# Designing a minibinder against the Legionella N-acetyltransferase GCN5

Target, N-acetyltransferase GCN5 from Legionella: MTFAQEFEPLDPKKHAIKEFDCGIDEMNKFMKKFAQKHAKQGISKTMVLTTNEYYSDKKEIAAYYTLSASTVKRKDIPSTSLPTYPIPVTMLARLAVDQKFQSKKLGTKSLIYALRHAMKLNDLGLSTHGLILDALDDNALKFYQKFDFFHPFPGNPLRLFVSMTELRKI

Starting binder, 76 residues: MSPYEALLDAARRGDEEAYERASERLLEYARENGLYREFARKLRREIRSSDSEVRFDLLMMWMLIADAEHDAEEAR

Modelled complex:
């Protein structure tokens, strides 16, 4: 069993969405019922990492992340020089790893690819000041806080921010 | 070639398969020799001096080292 080298866009004709199980019902439900629907509606984009295993001619999904567009208030992020209107950001809306693969650092790999994706969008001309995410719970928060560049929002410690400037100089 | 030098070489050549093998070797070597912090520092310096393509690979390795270091500290 091997993992694919890259994340690719979710495609229900190629990927075994019904078999994905990260152990969290809400995240499983999103993959099964909403990820493709939201992509078709232009609301968010879900990227999957596959294995070389198959379920009924569809590739097994090891992990996924979901990006969307969002804004934040200047007062909620660490900066003194930004405009006072809503600041454009990329949102890492979801990140999940199938239970079978959670000991293999795929959460960290998925995060890295999501950050790369956000930076590539910025390089191609979609101006965003940074990336935000919402940790589902304290365990998810502990995972993200392993890395020293996320800054919690004032009054909402489960929401984290990192600027594009910080990402480029880590 | 050391595990660290092998990782840098693979990243600079854009050889994804060599990079994957080198990253696994470096992580194992750091675990076996207690060198997480040393490699994290070296990687951070290299990241700051690298172009965007090499930087991504080095950032990936740095984050994997940080994750592994955190897990090792939790076990103590």

All structures and outcomes here are computational predictions, not laboratory measurements.

## Round 1: H70W

The H70W mutant ranks about the same as the starting design, which remains the baseline. H70, on binder helix 4, rests against target K146, and the larger tryptophan finds no additional partner. Elsewhere, binder A66 gains contact with target F147, while binder E20 loses its salt bridge to target K109 and binder L64 leaves target T108.

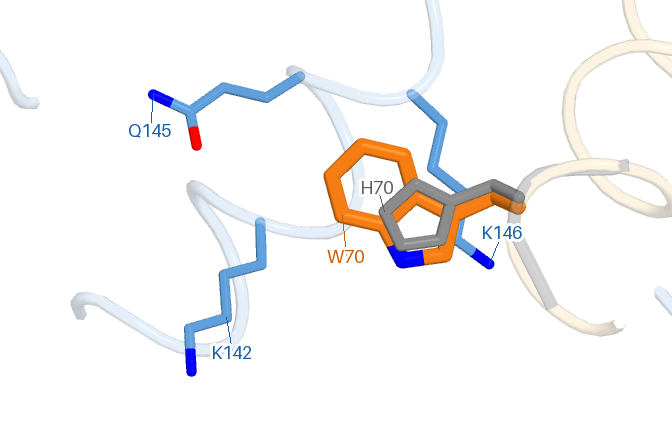
H70W beside target K142, Q145 and K146, with the old side chain in gray, the new one in orange and target residues in blue. Here and below, any dashes link polar atoms that lie close in one sampled model; a bond that most other predictions lack is treated as absent in the text.

## Round 2: E20Q/D67N

Predicted affinity decreases with E20Q/D67N. In the baseline, E20 on helix 2 pairs with target K109, and D67 on helix 4 forms salt bridges with target K105 and K146 and a hydrogen bond with T108. The mutant cannot be placed reliably on the target. Amides can hydrogen-bond but carry no charge, so weaker attraction to these lysines is a plausible cause, although the two mutations cannot be judged separately.

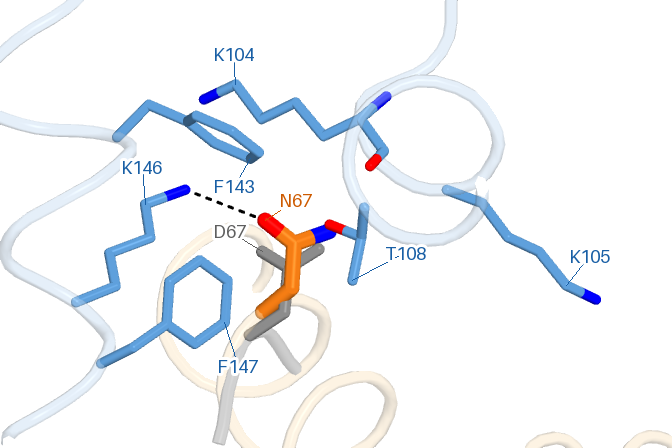
D67N among target K104, K105, T108, F143, K146 and F147.

## Round 3: F56Y

F56Y underperforms the baseline in silico. F56, on helix 4, lies against target I112, Y113 and R116, whereas the tyrosine variant has no dependable binding geometry. The only addition is a hydroxyl group, which may be hard to fit or to satisfy with a hydrogen bond at this site.

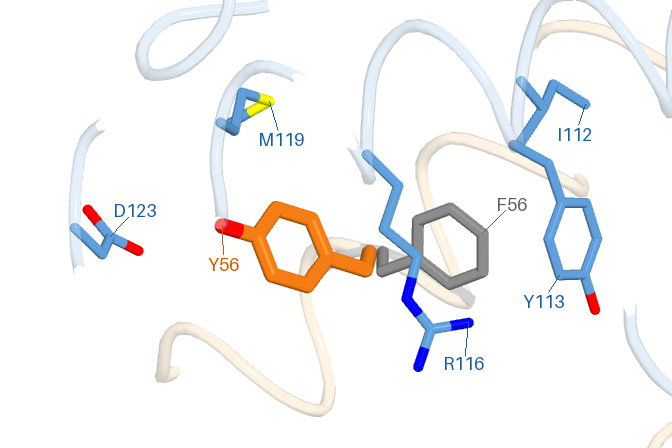
F56Y with target I112, Y113, R116, M119 and D123.

## Round 4: R44M

With R44M, the design ranks worse. R44 reaches from helix 3 to form a salt bridge with target D148 and lean on I170. Methionine offers a long nonpolar chain but neither the charge nor the hydrogen-bond donors of arginine. Their loss may explain why the modelled complex becomes uncertain.

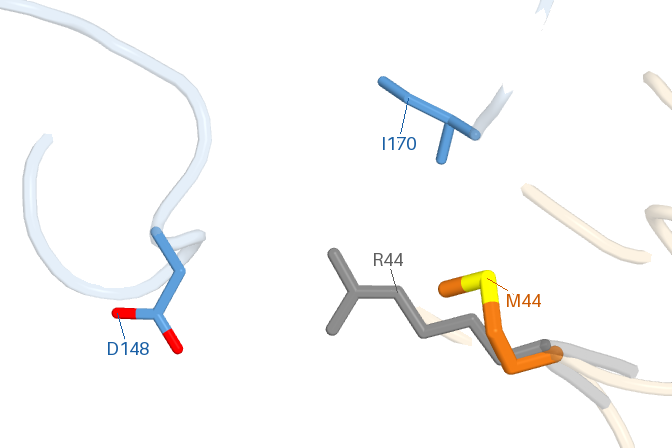
R44M near target D148 and I170.

## Round 5: L64M

L64M leaves predicted affinity essentially unchanged and is not kept. L64, on helix 4, touches target T108, and methionine extends the contact to K109. The position appears to accept a flexible hydrophobic residue of similar size without benefiting from its longer reach.

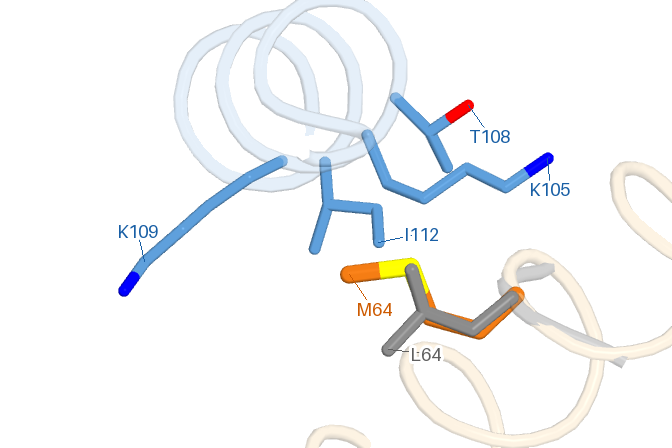
L64M facing target K105, T108, K109 and I112.

## Round 6: M63F

The M63F mutation lowers predicted affinity. M63 projects from helix 4 into a hydrophobic pocket lined by target L111, I112, L115, F147 and F149. With phenylalanine, no convincing arrangement of the complex emerges. Methionine can bend to follow an irregular cavity, and a broad, rigid ring probably fits less well despite its suitable hydrophobicity.

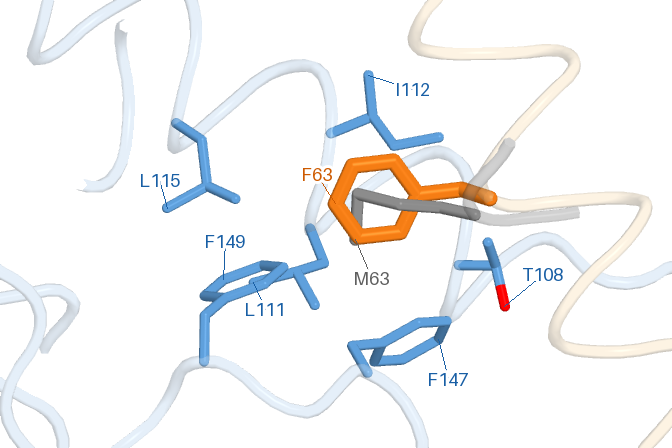
M63F amid target T108, L111, I112, L115, F147 and F149.

## Round 7: E16R

E16R outperforms the starting design in silico and becomes the baseline. E16, on helix 2, places a negative charge near target E6. Arginine removes that pairing of like charges and lies against target Q5. Binder L64 and A66 also gain contacts with target K105 and F147, respectively, while binder M63 loses target L115. No new salt bridge appears, so relief of repulsion is a likely source of the gain.

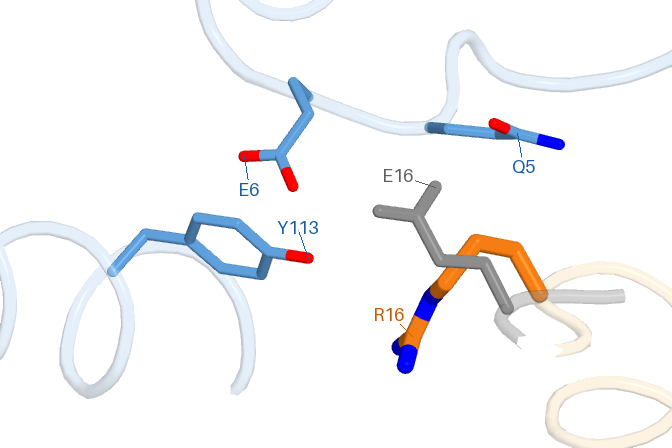
E16R with target Q5, E6 and Y113.

## Round 8: F56D

F56D ranks worse than the new baseline. The ring's contacts with target I112, Y113 and R116 give way to an aspartate that touches M119 and sits close to the similarly charged D123. Binder R16 now pairs with target E6, but it also approaches target R116, and binder R55 approaches target R168. Binder L64 loses target K105 and T108. Reduced nonpolar packing and added repulsion probably outweigh the new salt bridge.

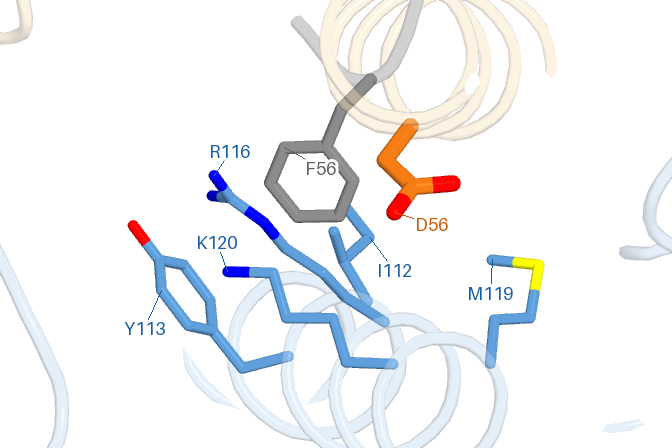
F56D with target I112, Y113, R116, M119 and K120.

## Round 9: E53D/L59I

Predicted affinity increases with E53D/L59I, and both mutations join the baseline. Both lie on helix 4. Position 53 has no consistent target partner with either acid, and isoleucine at 59 touches target I112 and I170 just as leucine does. The contacts do not explain the improvement, and neither mutation can be credited alone.

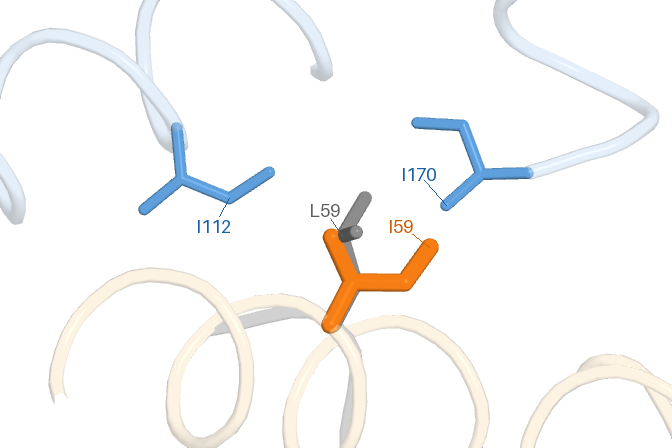
L59I beside target I112 and I170.

## Round 10: F56D/I59F

F56D/I59F ranks far worse. Aspartate at 56 gives up target I112, Y113 and R116 and finds no lasting replacement. F59 keeps target I170 and exchanges I112 for L115 and F149. Nearby, binder M60 loses target K109 and Y113, and binder M63 trades target T108 for L115. F56D is already unfavorable alone, so it probably accounts for part of the decline.

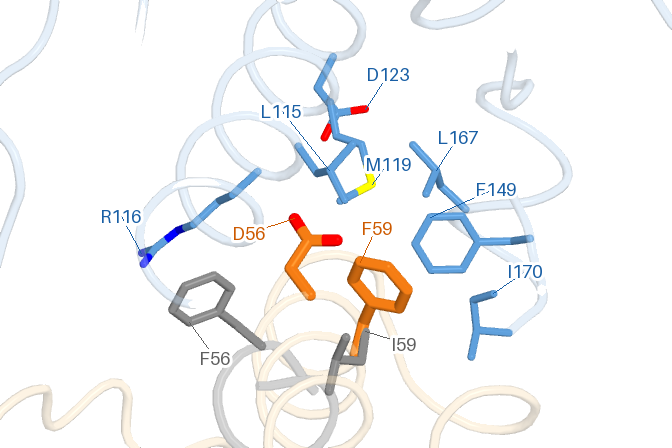
I59F and F56D with target L115, R116, M119, D123, F149, L167 and I170.

## Round 11: D51S/I59F

The D51S/I59F mutant underperforms in silico. Position 51 lies in a binder loop and does not persistently engage the target as either residue. F59 again moves from target I112 to L115 and F149 while keeping I170. Binder M60 loses target K109, binder M63 shifts from target T108 to L115, and binder D67 settles against target T108 and F147. The ring may be awkward among its present neighbors, but an effect of D51S on the loop cannot be excluded.

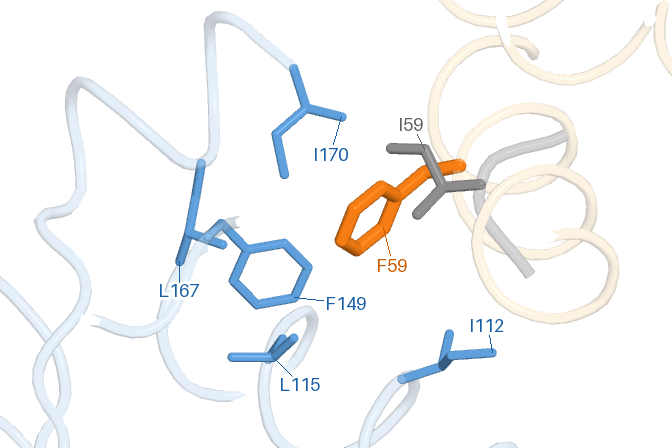
I59F with target I112, L115, F149, L167 and I170.

## Round 12: M60T

M60T decreases predicted affinity. M60, on helix 4, spans target K109, I112 and Y113, whereas the shorter threonine reaches only I112. Binder F56 leaves target I112 and Y113, and both it and binder I59 pick up target M119. Binder M63 gains target L115, but the salt bridge from binder E20 to target K109 breaks. In this background, the rearrangement apparently fails to replace the packing that methionine supplies.

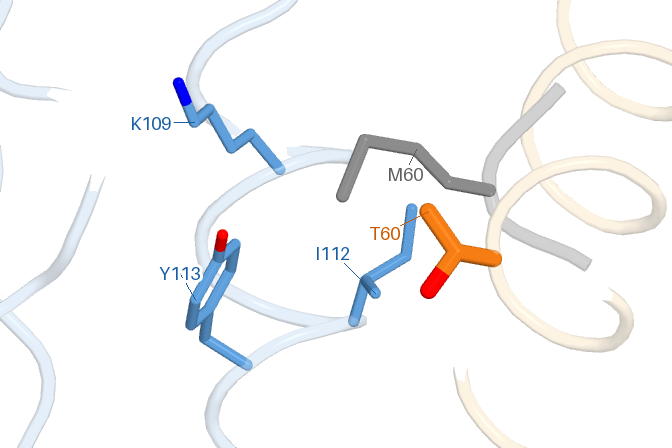
M60T facing target K109, I112 and Y113.

## Round 13: I59F/M60T

Combined, I59F/M60T ranks better and becomes the baseline. Where I59 touches target I112 and I170, F59 is surrounded by L115, R116, M119, L167 and I170. T60 gives up target K109 and Y113, keeps I112 and forms a hydrogen bond with R116.

The change spreads across the interface. Binder R48 hydrogen-bonds to the backbone of target K169, and binder F56 exchanges target I112 for M119. There are apparent costs: binder E20 and R44 lose their salt bridges to target K109 and D148, and binder R55 nears the positive charge of target R168.

M60T alone is unfavorable, so adding F59 reverses its outcome. Yet both variants pairing F59 with M60 rank worse, albeit with another mutation present. A reasonable inference is that the smaller residue at 60 lets the helix settle so that the ring fits a broader hydrophobic patch.

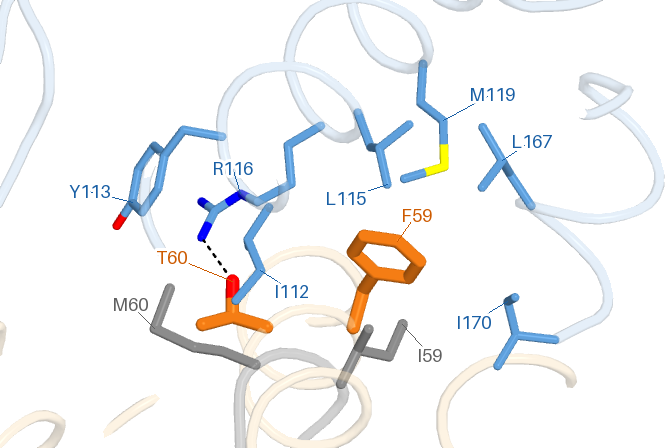
I59F and M60T with target I112, Y113, L115, R116, M119, L167 and I170.

## Round 14: E17M/D67Y

Predicted affinity decreases sharply with E17M/D67Y, and the binder's placement becomes unreliable. E17, on helix 2, only grazes target Q5. D67 bridges target K105 and K146 and sits against T108 and F147. Replacing this compact acid with a bulky neutral ring is the likelier cause, although the mutations are not tested separately.

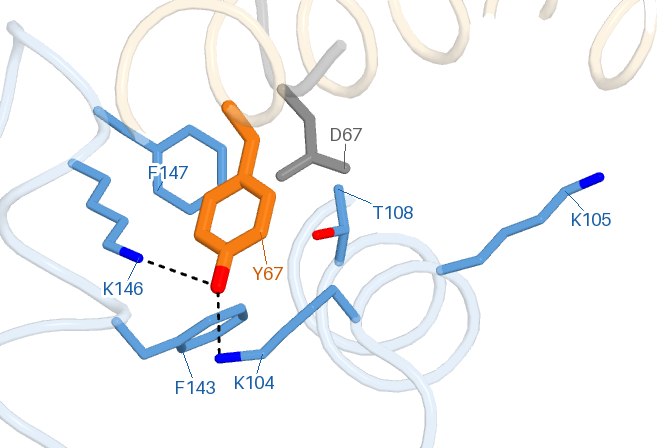
D67Y among target K104, K105, T108, F143, K146 and F147.

## Round 15: E17Q/E20D

E17Q/E20D ranks level with the baseline and is not carried forward. Both original glutamates now merely brush target Q5. Q17 does the same, while D20 forms a hydrogen bond with it. A single polar contact at the edge of an interface competes with water, which may explain why it brings no clear advantage.

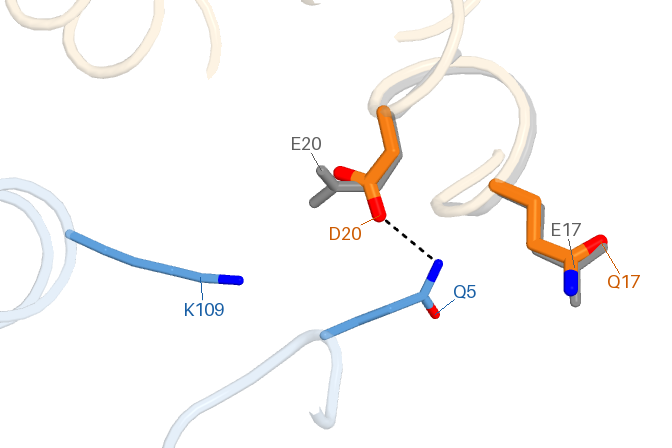
E20D and E17Q near target Q5 and K109.

## Round 16: K42R/L64F

K42R/L64F underperforms by a wide margin in silico. Position 42, on helix 3, stays clear of lasting target contact. L64 touches target I112, and F64 adds T108 and K109. Binder R44 regains target D148 and binder R55 moves away from target R168, but target R116 loses both its salt bridge with binder D57 and its contact with binder F59. Since methionine is tolerated at 64 in an earlier baseline, the ring's bulk may be displacing the helix, though K42R could also contribute.

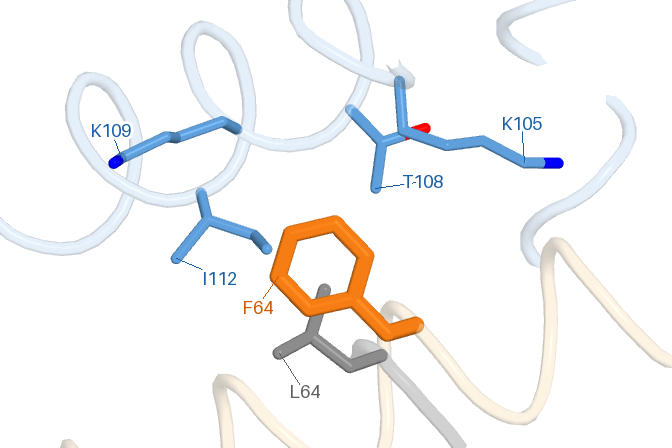
L64F facing target K105, T108, K109 and I112.

## Round 17: R55G/D67Q

With R55G/D67Q, the design ranks far worse and yields no trustworthy model of the complex. In the baseline, R55 on helix 4 forms a salt bridge with target D123, despite lying near R168. Glycine removes that side chain and tends to destabilize helices, while glutamine at 67 cannot form salt bridges with target K105 and K146. Either mutation could be responsible.

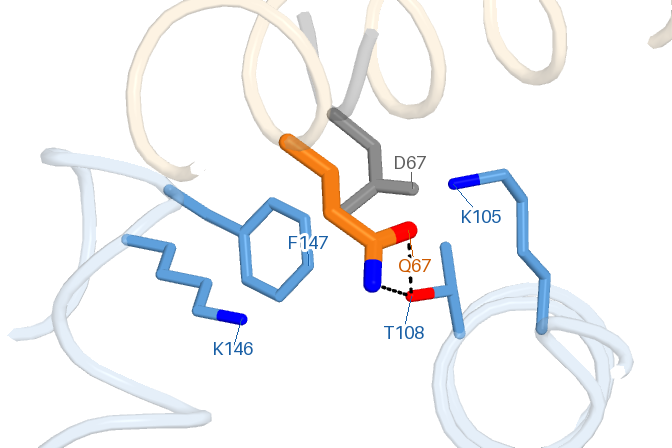
D67Q with target K105, T108, K146 and F147.

## Round 18: F56Q

F56Q ranks worse than the baseline. F56 here covers target R116, M119 and K120. Glutamine touches and hydrogen-bonds to R116 but loses the other two, and the salt bridge from binder D57 to target R116 disappears. The hydrogen bond seems a poor substitute for a nonpolar ring lying across these long side chains.

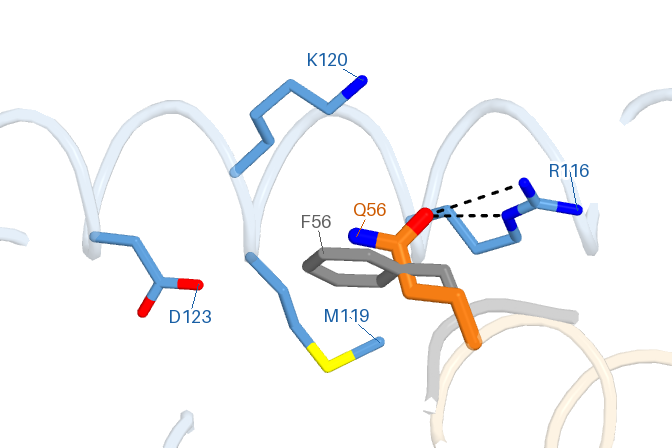
F56Q with target R116, M119, K120 and D123.

## What the predictions favor against this target

The best design is the baseline from round 13, which carries E16R/E53D/L59F/M60T relative to the start. It ranks far better than the starting design, and its interface is predicted with confidence.

Final binder: MSPYEALLDAARRGDREAYERASERLLEYARENGLYREFARKLRREIRSSDSDVRFDLFTMWMLIADAEHDAEEAR

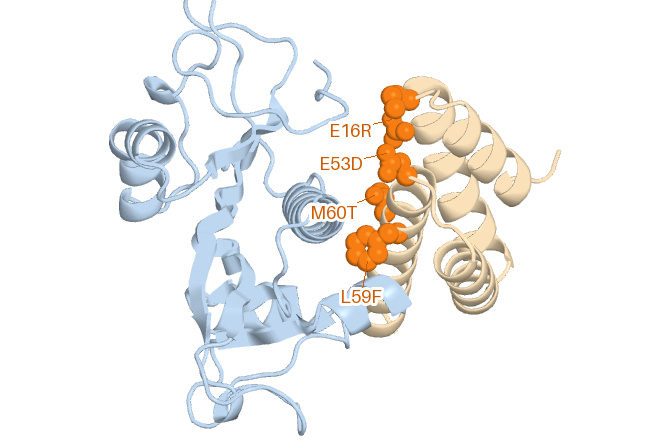
The final complex, with the target in pale blue, the binder in pale orange and side chains that differ from the start as orange spheres.

The predictions favor a closely fitted hydrophobic face on binder helix 4. Flexible M63 fills the pocket formed by target L111, I112, F147 and F149, flanked by binder W62 against target F149 and I170. Binder F59 covers the patch around target L115, M119 and L167, and is favored together with a small threonine at 60 that hydrogen-bonds to target R116. At binder position 56, phenylalanine outperforms tyrosine, aspartate and glutamine, while position 64 accepts leucine or methionine.

Around this core, the models favor complementary charges. Binder D67 and D71 pair with target K105 and K146, binder D57 with target R116, and binder R55 with target D123. Binder R44 and R48 hydrogen-bond to the backbone at the target's C-terminus, and arginine is preferred to glutamate at binder position 16, near target E6.

The predictions argue against polar replacements at binder position 56, an aromatic ring at 63 and the loss of arginine at 44. They also disfavor a ring at 64 and a neutral residue at 67, although that evidence comes only from double mutants. Positions 59 and 60 are best chosen as a pair, because the predicted value of each side chain appears to depend on its neighbor.